Mutating a minibinder against a SpoU-type methyltransferase

The target was a bacterial tRNA/rRNA methyltransferase SpoU type domain-containing protein.

Target sequence: MKKYVILHNIRSRHNVGAIFRTCDGAGVSKIFLTGYTPAPIDRFGRVVGEIKKTSLGASEMVEWEQTDDARSIIRLLQDKGAIVVAVEQAPNSISLYDFDEPKNIAYVFGNEITGVESEVLAECDGIIEIPMAGQKESLNVSSTVAIVLFQKPA

Starting binder sequence: GVTIILYPRDVRPGRAQLFIYEEWSDDEDDWYRVVLLLYVDEDGDEATLVVKVRMRRGGKVERATREFYFRPDDTIRVRITQRGDRVTVRI

Folding the sequences together gives this model.
């Protein structure tokens, strides 16, 4: 089983660090940092301390790659045999509880406020959502990652 | 071949289900995959099946997508042949 995570336009270094920690715990094979998502190493080669700290060092343990273009990464992973799904509240979404997780899977998580834009969603194989009981509830993106990556016991 | 039976009645209006069938060669260099996305419109009047086929053979990836429309009380049979990535959809 191979799991990949695409973090597209995540704004907060704190959230990125928390997600790295979660991805380490879940055994994610690689994290792709796309668009505006800050990386654990800045463009000058310096360690981003906030990400290292909030990840409890997982930012140095989990393989990652930075690129601008989420759609290219989605296609690359699909060509390697992965199913790629976005995690978003959307029409024609699949409830997480109806989702049968494939052996090779990549999850796309988007901006804390605006989610995943339609061009990126259109590249994915589907959209999964976490059913919400409340009227306005969206979860913090790091929480959403944890729920999705730990959907099934090991 | 494989037959997958889908029931649009099991899909809540405005929602979808995803079904995946795949086969891999012994060395995992070649594969094909059929992705079936079944959704029912918000009114519950129409079901759409999106069939996406991807195949890697000899280092090349080929893709095809087709859409089919059904009533929610239909039964959908998807016959997948193991030779040539032909997908036949019959009710």
């Amino acid at each position: 089983m191979k799991k990949y995570v695409i973090l597209h336009n995540i704004r907060s270094r704190h959230n990125v660090g928390a997600i790295f920690r979660t991805c380490d715990g879940a055994g994610v094979s690689k994290i792709f940092l796309t668009g505006y998502t800050p990386a654990p190493i800045d463009r000058f080669g310096r360690v981003v301390g906030e990400i290292k700290k909030t990840s409890l060092g997982a930012s140095e343990m989990v393989e990652w790659e930075q690129t601008d273009d989420a759609r290219s990464i989605i296609r690359l992973l699909q060509d390697k045999g992965a199913i790629v799904v976005a995690v978003e509240q959307a029409p024609n979404s699949i409830s997480l509880y109806d989702f049968d997780e494939p052996k090779n899977i990549a999850y796309v998580f988007g901006n804390e406020i605006t989610g995943v834009e339609s061009e990126v969603l259109a590249e994915c194989d589907g959209i999964i959502e976490i059913p919400m009981a409340g009227q306005k509830e969206s979860l913090n993106v790091s929480s959403t990652v944890a729920i999705v990556l730990f959907q099934k016991p090991a | 071949g494989v037959t997958i039976i889908l029931y649009p009645r099991d899909v809540r209006p405005g929602r979808a289900q995803l079904f995946i069938y795949e086969e891999w060669s012994d060395d995992e260099d070649d594969w094909y995959r059929v992705v079936l996305l079944l959704y029912v419109d918000e009114d519950g009047d129409e079901a759409t099946l999106v069939v996406k086929v991807r195949m890697r053979r000899g280092g090349k990836v080929e893709r095809a997508t087709r859409e089919f429309y059904f009533r929610p009380d239909d039964t959908i049979r998807v016959r997948i042949t193991q030779r040539g990535d032909r997908v036949t959809v019959r009710i």

Nothing was measured in the laboratory: all structures and effects on binding were computed.

The first variant was Ala16Gly. Ala16, on the binder's second strand, rested against target Asn92 and shared a backbone hydrogen bond with target Ser93. The variant was expected to bind on par with the starting design, which stayed the best so far. Glycine lost the Asn92 contact but kept the hydrogen bond, suggesting that the methyl group added little.

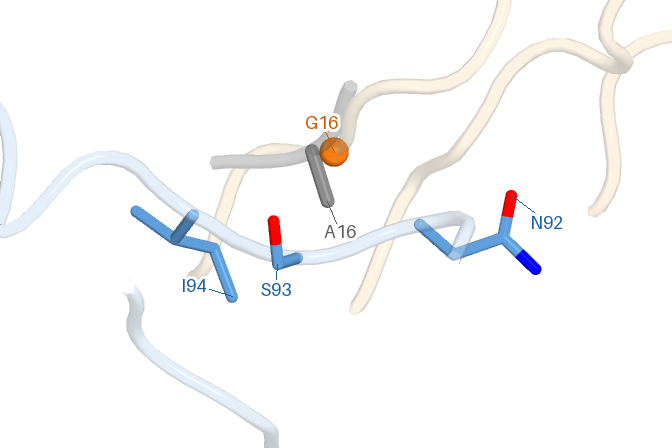
Ala16Gly, with the old side chain gray, the new residue orange, and target Asn92, Ser93 and Ile94 blue. Throughout, dashed lines are the polar contacts of just the one model drawn; some don't hold up in repeat predictions, and the text doesn't count them.

Arg15Gln changed the neighboring binder residue, which formed a salt bridge with target Glu129. Predicted affinity stayed flat, and the mutation was not kept. Glutamine only grazed target Asn92, Ser93 and Glu129, while binder Trp31 gained contact with target Lys80. The salt bridge was probably worth little, as is common when water competes for the charges.

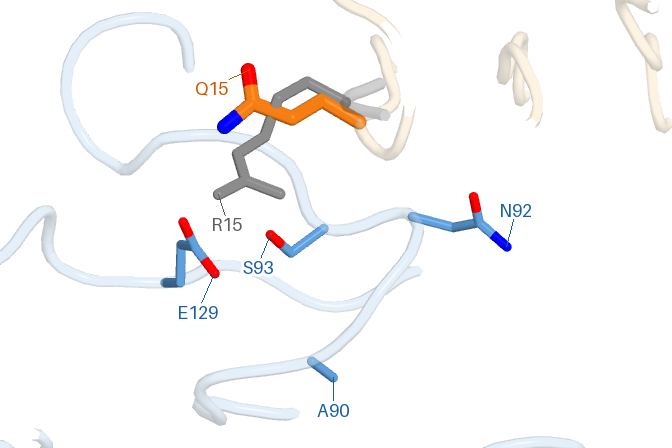
Arg15Gln, with target Ala90, Asn92, Ser93 and Glu129.

Gln17Leu replaced a second-strand residue that only brushed target Ile94. The substitution enhanced predicted affinity, giving a new best design so far. Leucine lay against target Asp98, and binder Trp31 again reached target Lys80. Leucine may have offered a contact surface without the cost of stripping water from an amide.

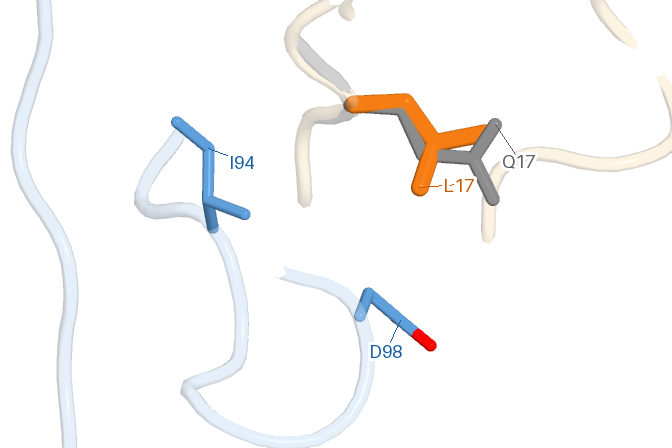
Gln17Leu, with target Ile94 and Asp98.

Leu37Ala + Arg54Ile altered the binder's third and fourth strands. Leu37 touched target Ile94, while Arg54 leaned on target Gln78 and formed a salt bridge with target Asp125. The variant was expected to bind far more weakly than the best design so far and was dropped. No reliable bound arrangement emerged. Losing either the nonpolar contact or the charge pair could have been responsible.

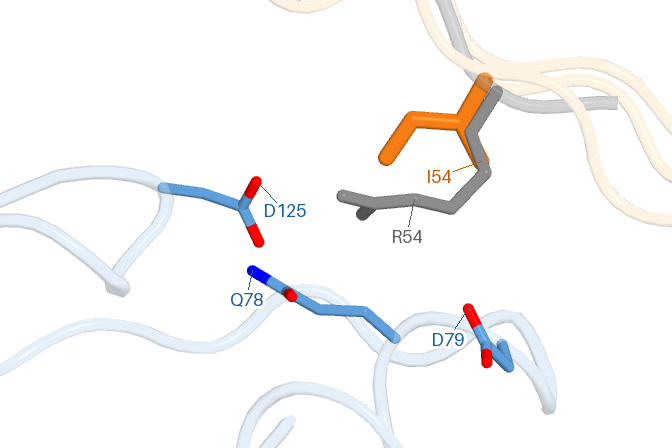
Arg54Ile, with target Gln78, Asp79 and Asp125.

Leu18Ala + Arg63Glu changed a second-strand leucine that touched target Ile94 and a fifth-strand arginine paired with target Asp79. Predicted affinity fell sharply, and neither mutation was kept. The binder could not be placed with confidence. Alanine presumably gave up hydrophobic packing, and glutamate may have repelled the aspartate, but their effects could not be separated.

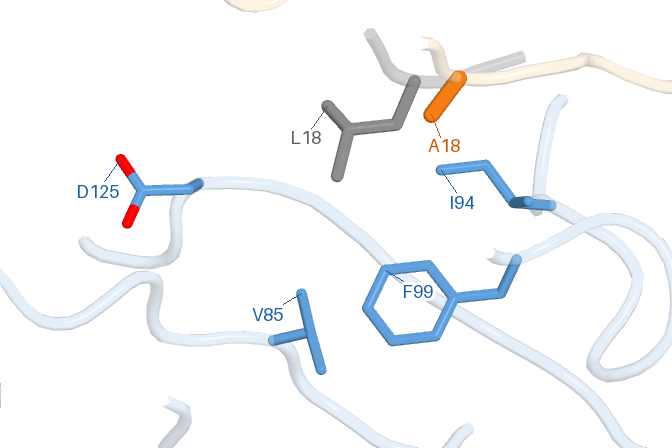
Leu18Ala, with target Val85, Ile94, Phe99 and Asp125.

Arg15Gln was next made in the binder carrying Leu17, again replacing the partner of target Glu129. The substitution was about neutral for predicted affinity, so arginine stayed. Glutamine made only glancing contact with target Asn92, Ser93 and Glu129, further evidence that this salt bridge was dispensable.

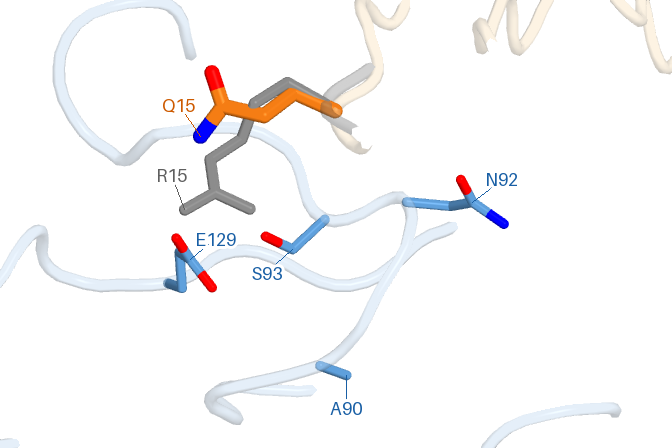
Arg15Gln, with target Ala90, Asn92, Ser93 and Glu129.

Ala16Ser added a hydroxyl to the binder residue lying against target Asn92 and bonded to target Ser93. The variant was expected to bind more weakly than the best design so far and was set aside. Serine kept the backbone bond and added a hydrogen bond to the Asn92 backbone. However, binder Leu17 lost target Asp98, and binder Arg33 lost its bond to target Gln78. Accommodating the hydroxyl may have shifted the binder, costing more than the new bond repaid.

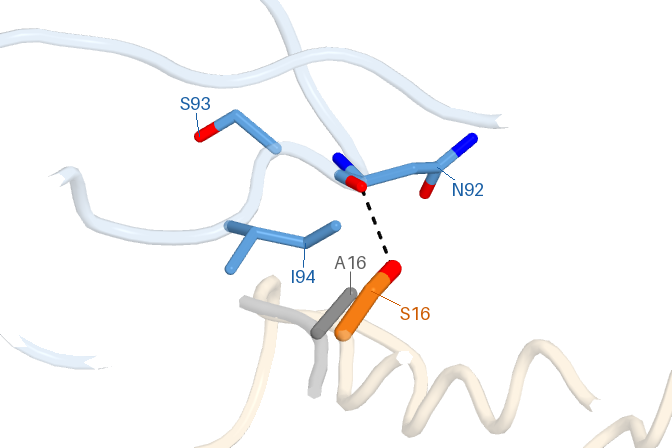
Ala16Ser, with target Asn92, Ser93 and Ile94.

Leu37Phe put an aromatic ring where the third-strand leucine met target Ile94. Predicted affinity dropped steeply, and leucine was retained. Phenylalanine touched target Asn92 as well as Ile94, but the same contacts of binder Leu17 and Arg33 disappeared as with Ala16Ser. The ring was probably too bulky to let the rest of the interface settle.

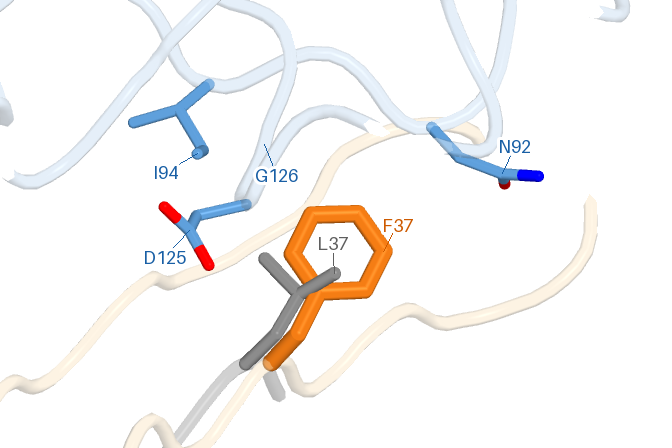
Leu37Phe, with target Asn92, Ile94, Asp125 and Gly126.

Ala16Arg placed a long, charged side chain where alanine met target Asn92 and Ser93. The substitution greatly reduced predicted affinity and was discarded. No dependable complex was obtained. With glycine tolerated and serine unfavorable, the simplest inference was that the paired backbones left room for little beyond a methyl group.

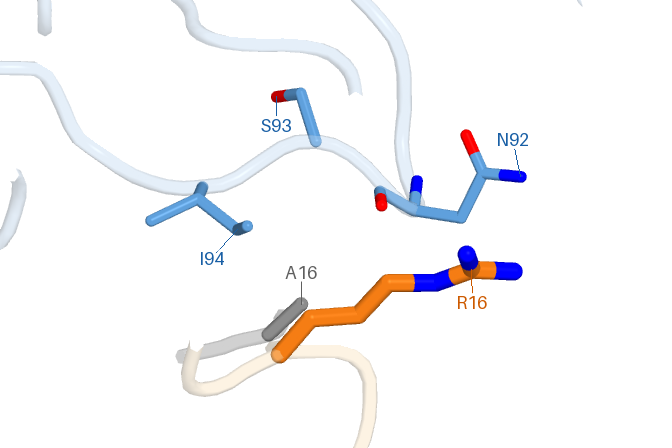
Ala16Arg, with target Asn92, Ser93 and Ile94.

Trp31Asp replaced a third-strand tryptophan that covered target Asp79, Lys80 and Gly81. Weaker binding was expected than for the best design so far, which stood. Aspartate made no lasting contact, and binder Trp24 lost target Gly81, although binder Arg63 gained contact with target Arg75. A broad ring can lie over the backbone exposed at a glycine, which a short, charged side chain probably could not do.

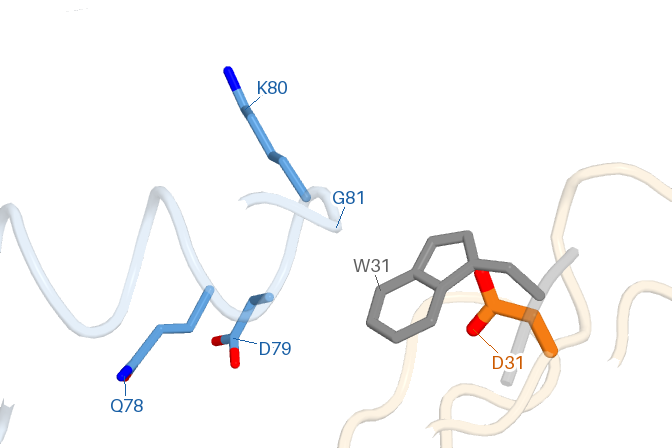
Trp31Asp, with target Gln78, Asp79, Lys80 and Gly81.

Arg33Ile changed a third-strand arginine that hydrogen-bonded to the backbone of target Gln78, Gly81 and Ala82 and lay against Gly81 and Ile83. Predicted affinity rose sharply, and this became the best design so far. Isoleucine kept only the packing against Gly81, but binder Arg54 now bonded to the backbone of target Ala82, and binder Arg63 touched target Arg75. A compact, strand-favoring residue may have avoided the cost of burying a charge while making room for Arg54.

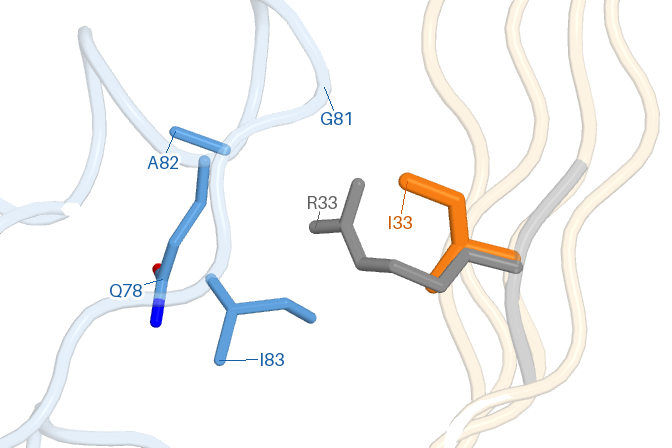
Arg33Ile, with target Gln78, Gly81, Ala82 and Ile83.

Arg15Tyr + Leu37Ile changed the binder's partners for target Glu129 and Ile94, respectively. Together the substitutions were roughly neutral for predicted affinity and were not adopted. Tyrosine skimmed target Asn92, Ser93 and Glu129, and isoleucine scarcely reached target Asp125. Binder Lys52 gained a hydrogen bond to the Asp125 backbone, perhaps offsetting the lost contacts.

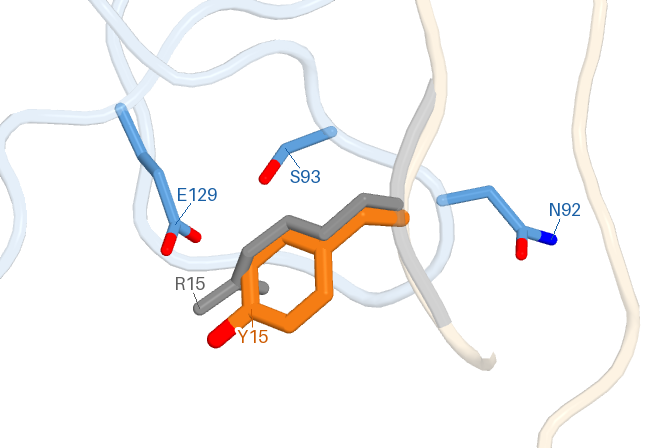
Arg15Tyr, with target Asn92, Ser93 and Glu129.

Leu18Met + Arg54Tyr replaced the leucine on target Ile94 and the arginine contacting target Gln78, Ala82 and Asp125. The variant was expected to bind more strongly than the best design so far and took its place. Methionine reached both Ile94 and Asp125, while tyrosine packed against and hydrogen-bonded to Gln78 and Asp125. Binder Glu22 and Trp24 gained contacts with target Lys103, though binder Arg63 no longer packed against target Arg75. A flexible nonpolar chain and a hydroxyl-bearing ring may have fitted this surface more closely, but neither could be credited alone.

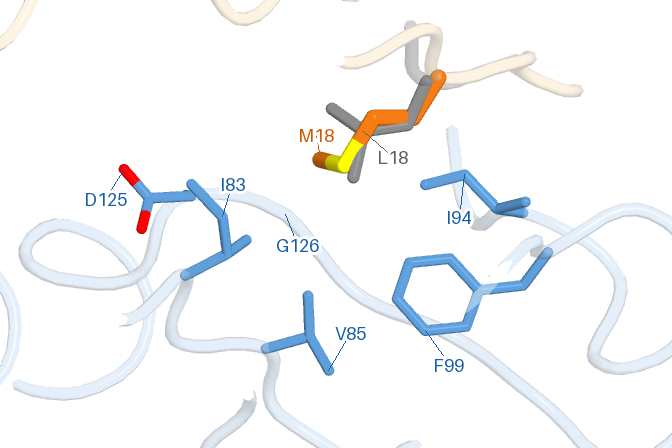
Leu18Met, with target Ile83, Val85, Ile94, Phe99, Asp125 and Gly126.

Met18Tyr + Trp31Tyr altered the methionine on target Ile94 and Asp125 and the tryptophan over target Asp79, Lys80 and Gly81. Predicted affinity went far down, and the pair was rejected. Binder Tyr18 kept Ile94 and traded Asp125 for target Phe99. Binder Tyr31 kept the tryptophan's contacts and added hydrogen bonds to the backbone of target Gln78 and Asp79. These contacts did not explain so large a loss.

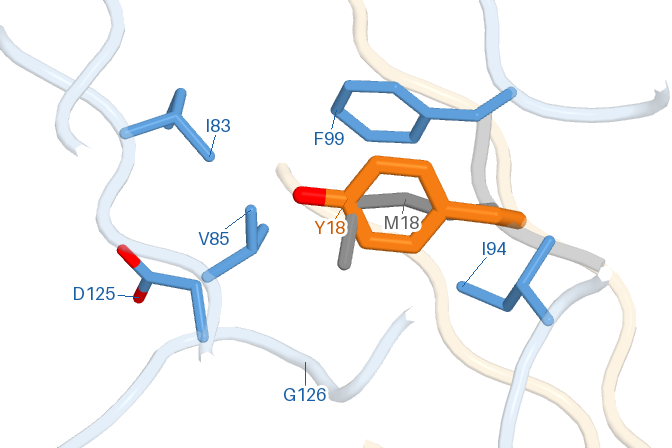
Met18Tyr, with target Ile83, Val85, Ile94, Phe99, Asp125 and Gly126.

Ala16Gly + Glu22Ile both lay on the binder's second strand. Ala16 met target Asn92 and Ser93, while Glu22 touched target Pro102 and Lys103 and bonded to the latter's backbone. The substitutions reduced predicted affinity and were not kept. Glycine held its backbone bond, but isoleucine found no stable partner. Binder Trp24 lost target Gly81 and Lys103, and binder Glu28 lost its salt bridge to that lysine, although binder Met18 gained target Val85. Ala16Gly had been neutral in the starting design, so Glu22Ile was the likelier cause.

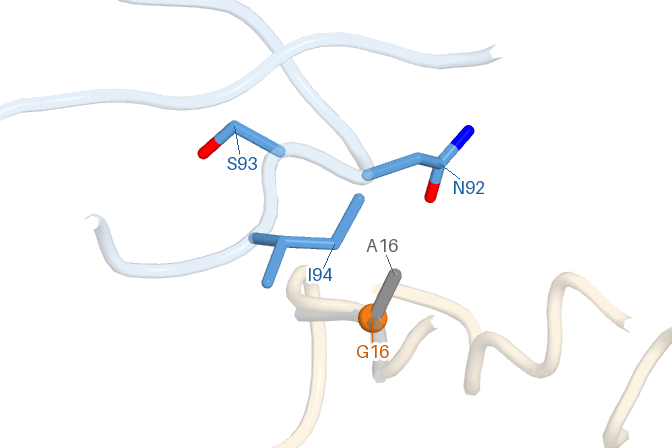
Ala16Gly, with target Asn92, Ser93 and Ile94.

The best design overall carried Gln17Leu + Leu18Met + Arg33Ile + Arg54Tyr. It had a confidently modelled interface and was predicted to bind far better than the starting design.

Final sequence: GVTIILYPRDVRPGRALMFIYEEWSDDEDDWYIVVLLLYVDEDGDEATLVVKVYMRRGGKVERATREFYFRPDDTIRVRITQRGDRVTVRI

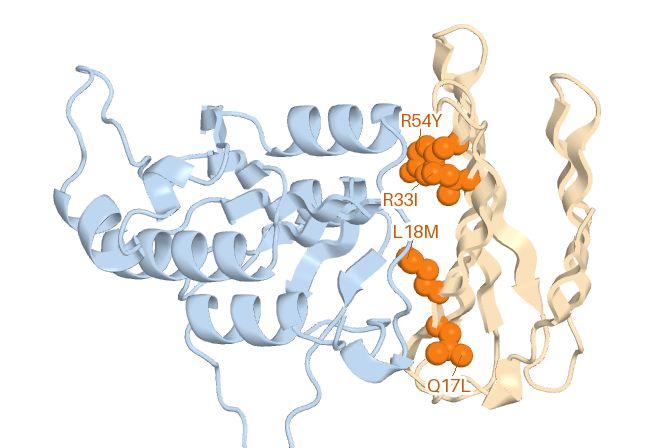
The final complex, with the target pale blue, the binder pale orange, and side chains that differ from the start as orange spheres.

The predictions favored a binder whose second strand paired with the backbone of target Asn92 and Ser93 through Gly14 and Ala16, with nothing larger than alanine at binder position 16. They favored leucine at binder position 17, isoleucine over arginine at 33, and a medium aliphatic residue at 37. Binder Met18 and Tyr54 were favored as a pair, covering target Ile94, Gln78 and Asp125. Binder Trp31 over target Gly81 appeared worth preserving, as probably did binder Glu22 beside target Lys103, whereas binder position 15 tolerated losing its charge.

The binder changes to avoid, by these predictions, were extra bulk at 16 or 37 and aspartate at 31. Alanine or tyrosine at 18, tyrosine at 31, alanine at 37, isoleucine at 22 or 54, and glutamate at 63 were also suspect, though each was tried only alongside another mutation. Throughout, a side chain's fit seemed a better guide to predicted binding than the hydrogen bonds it added.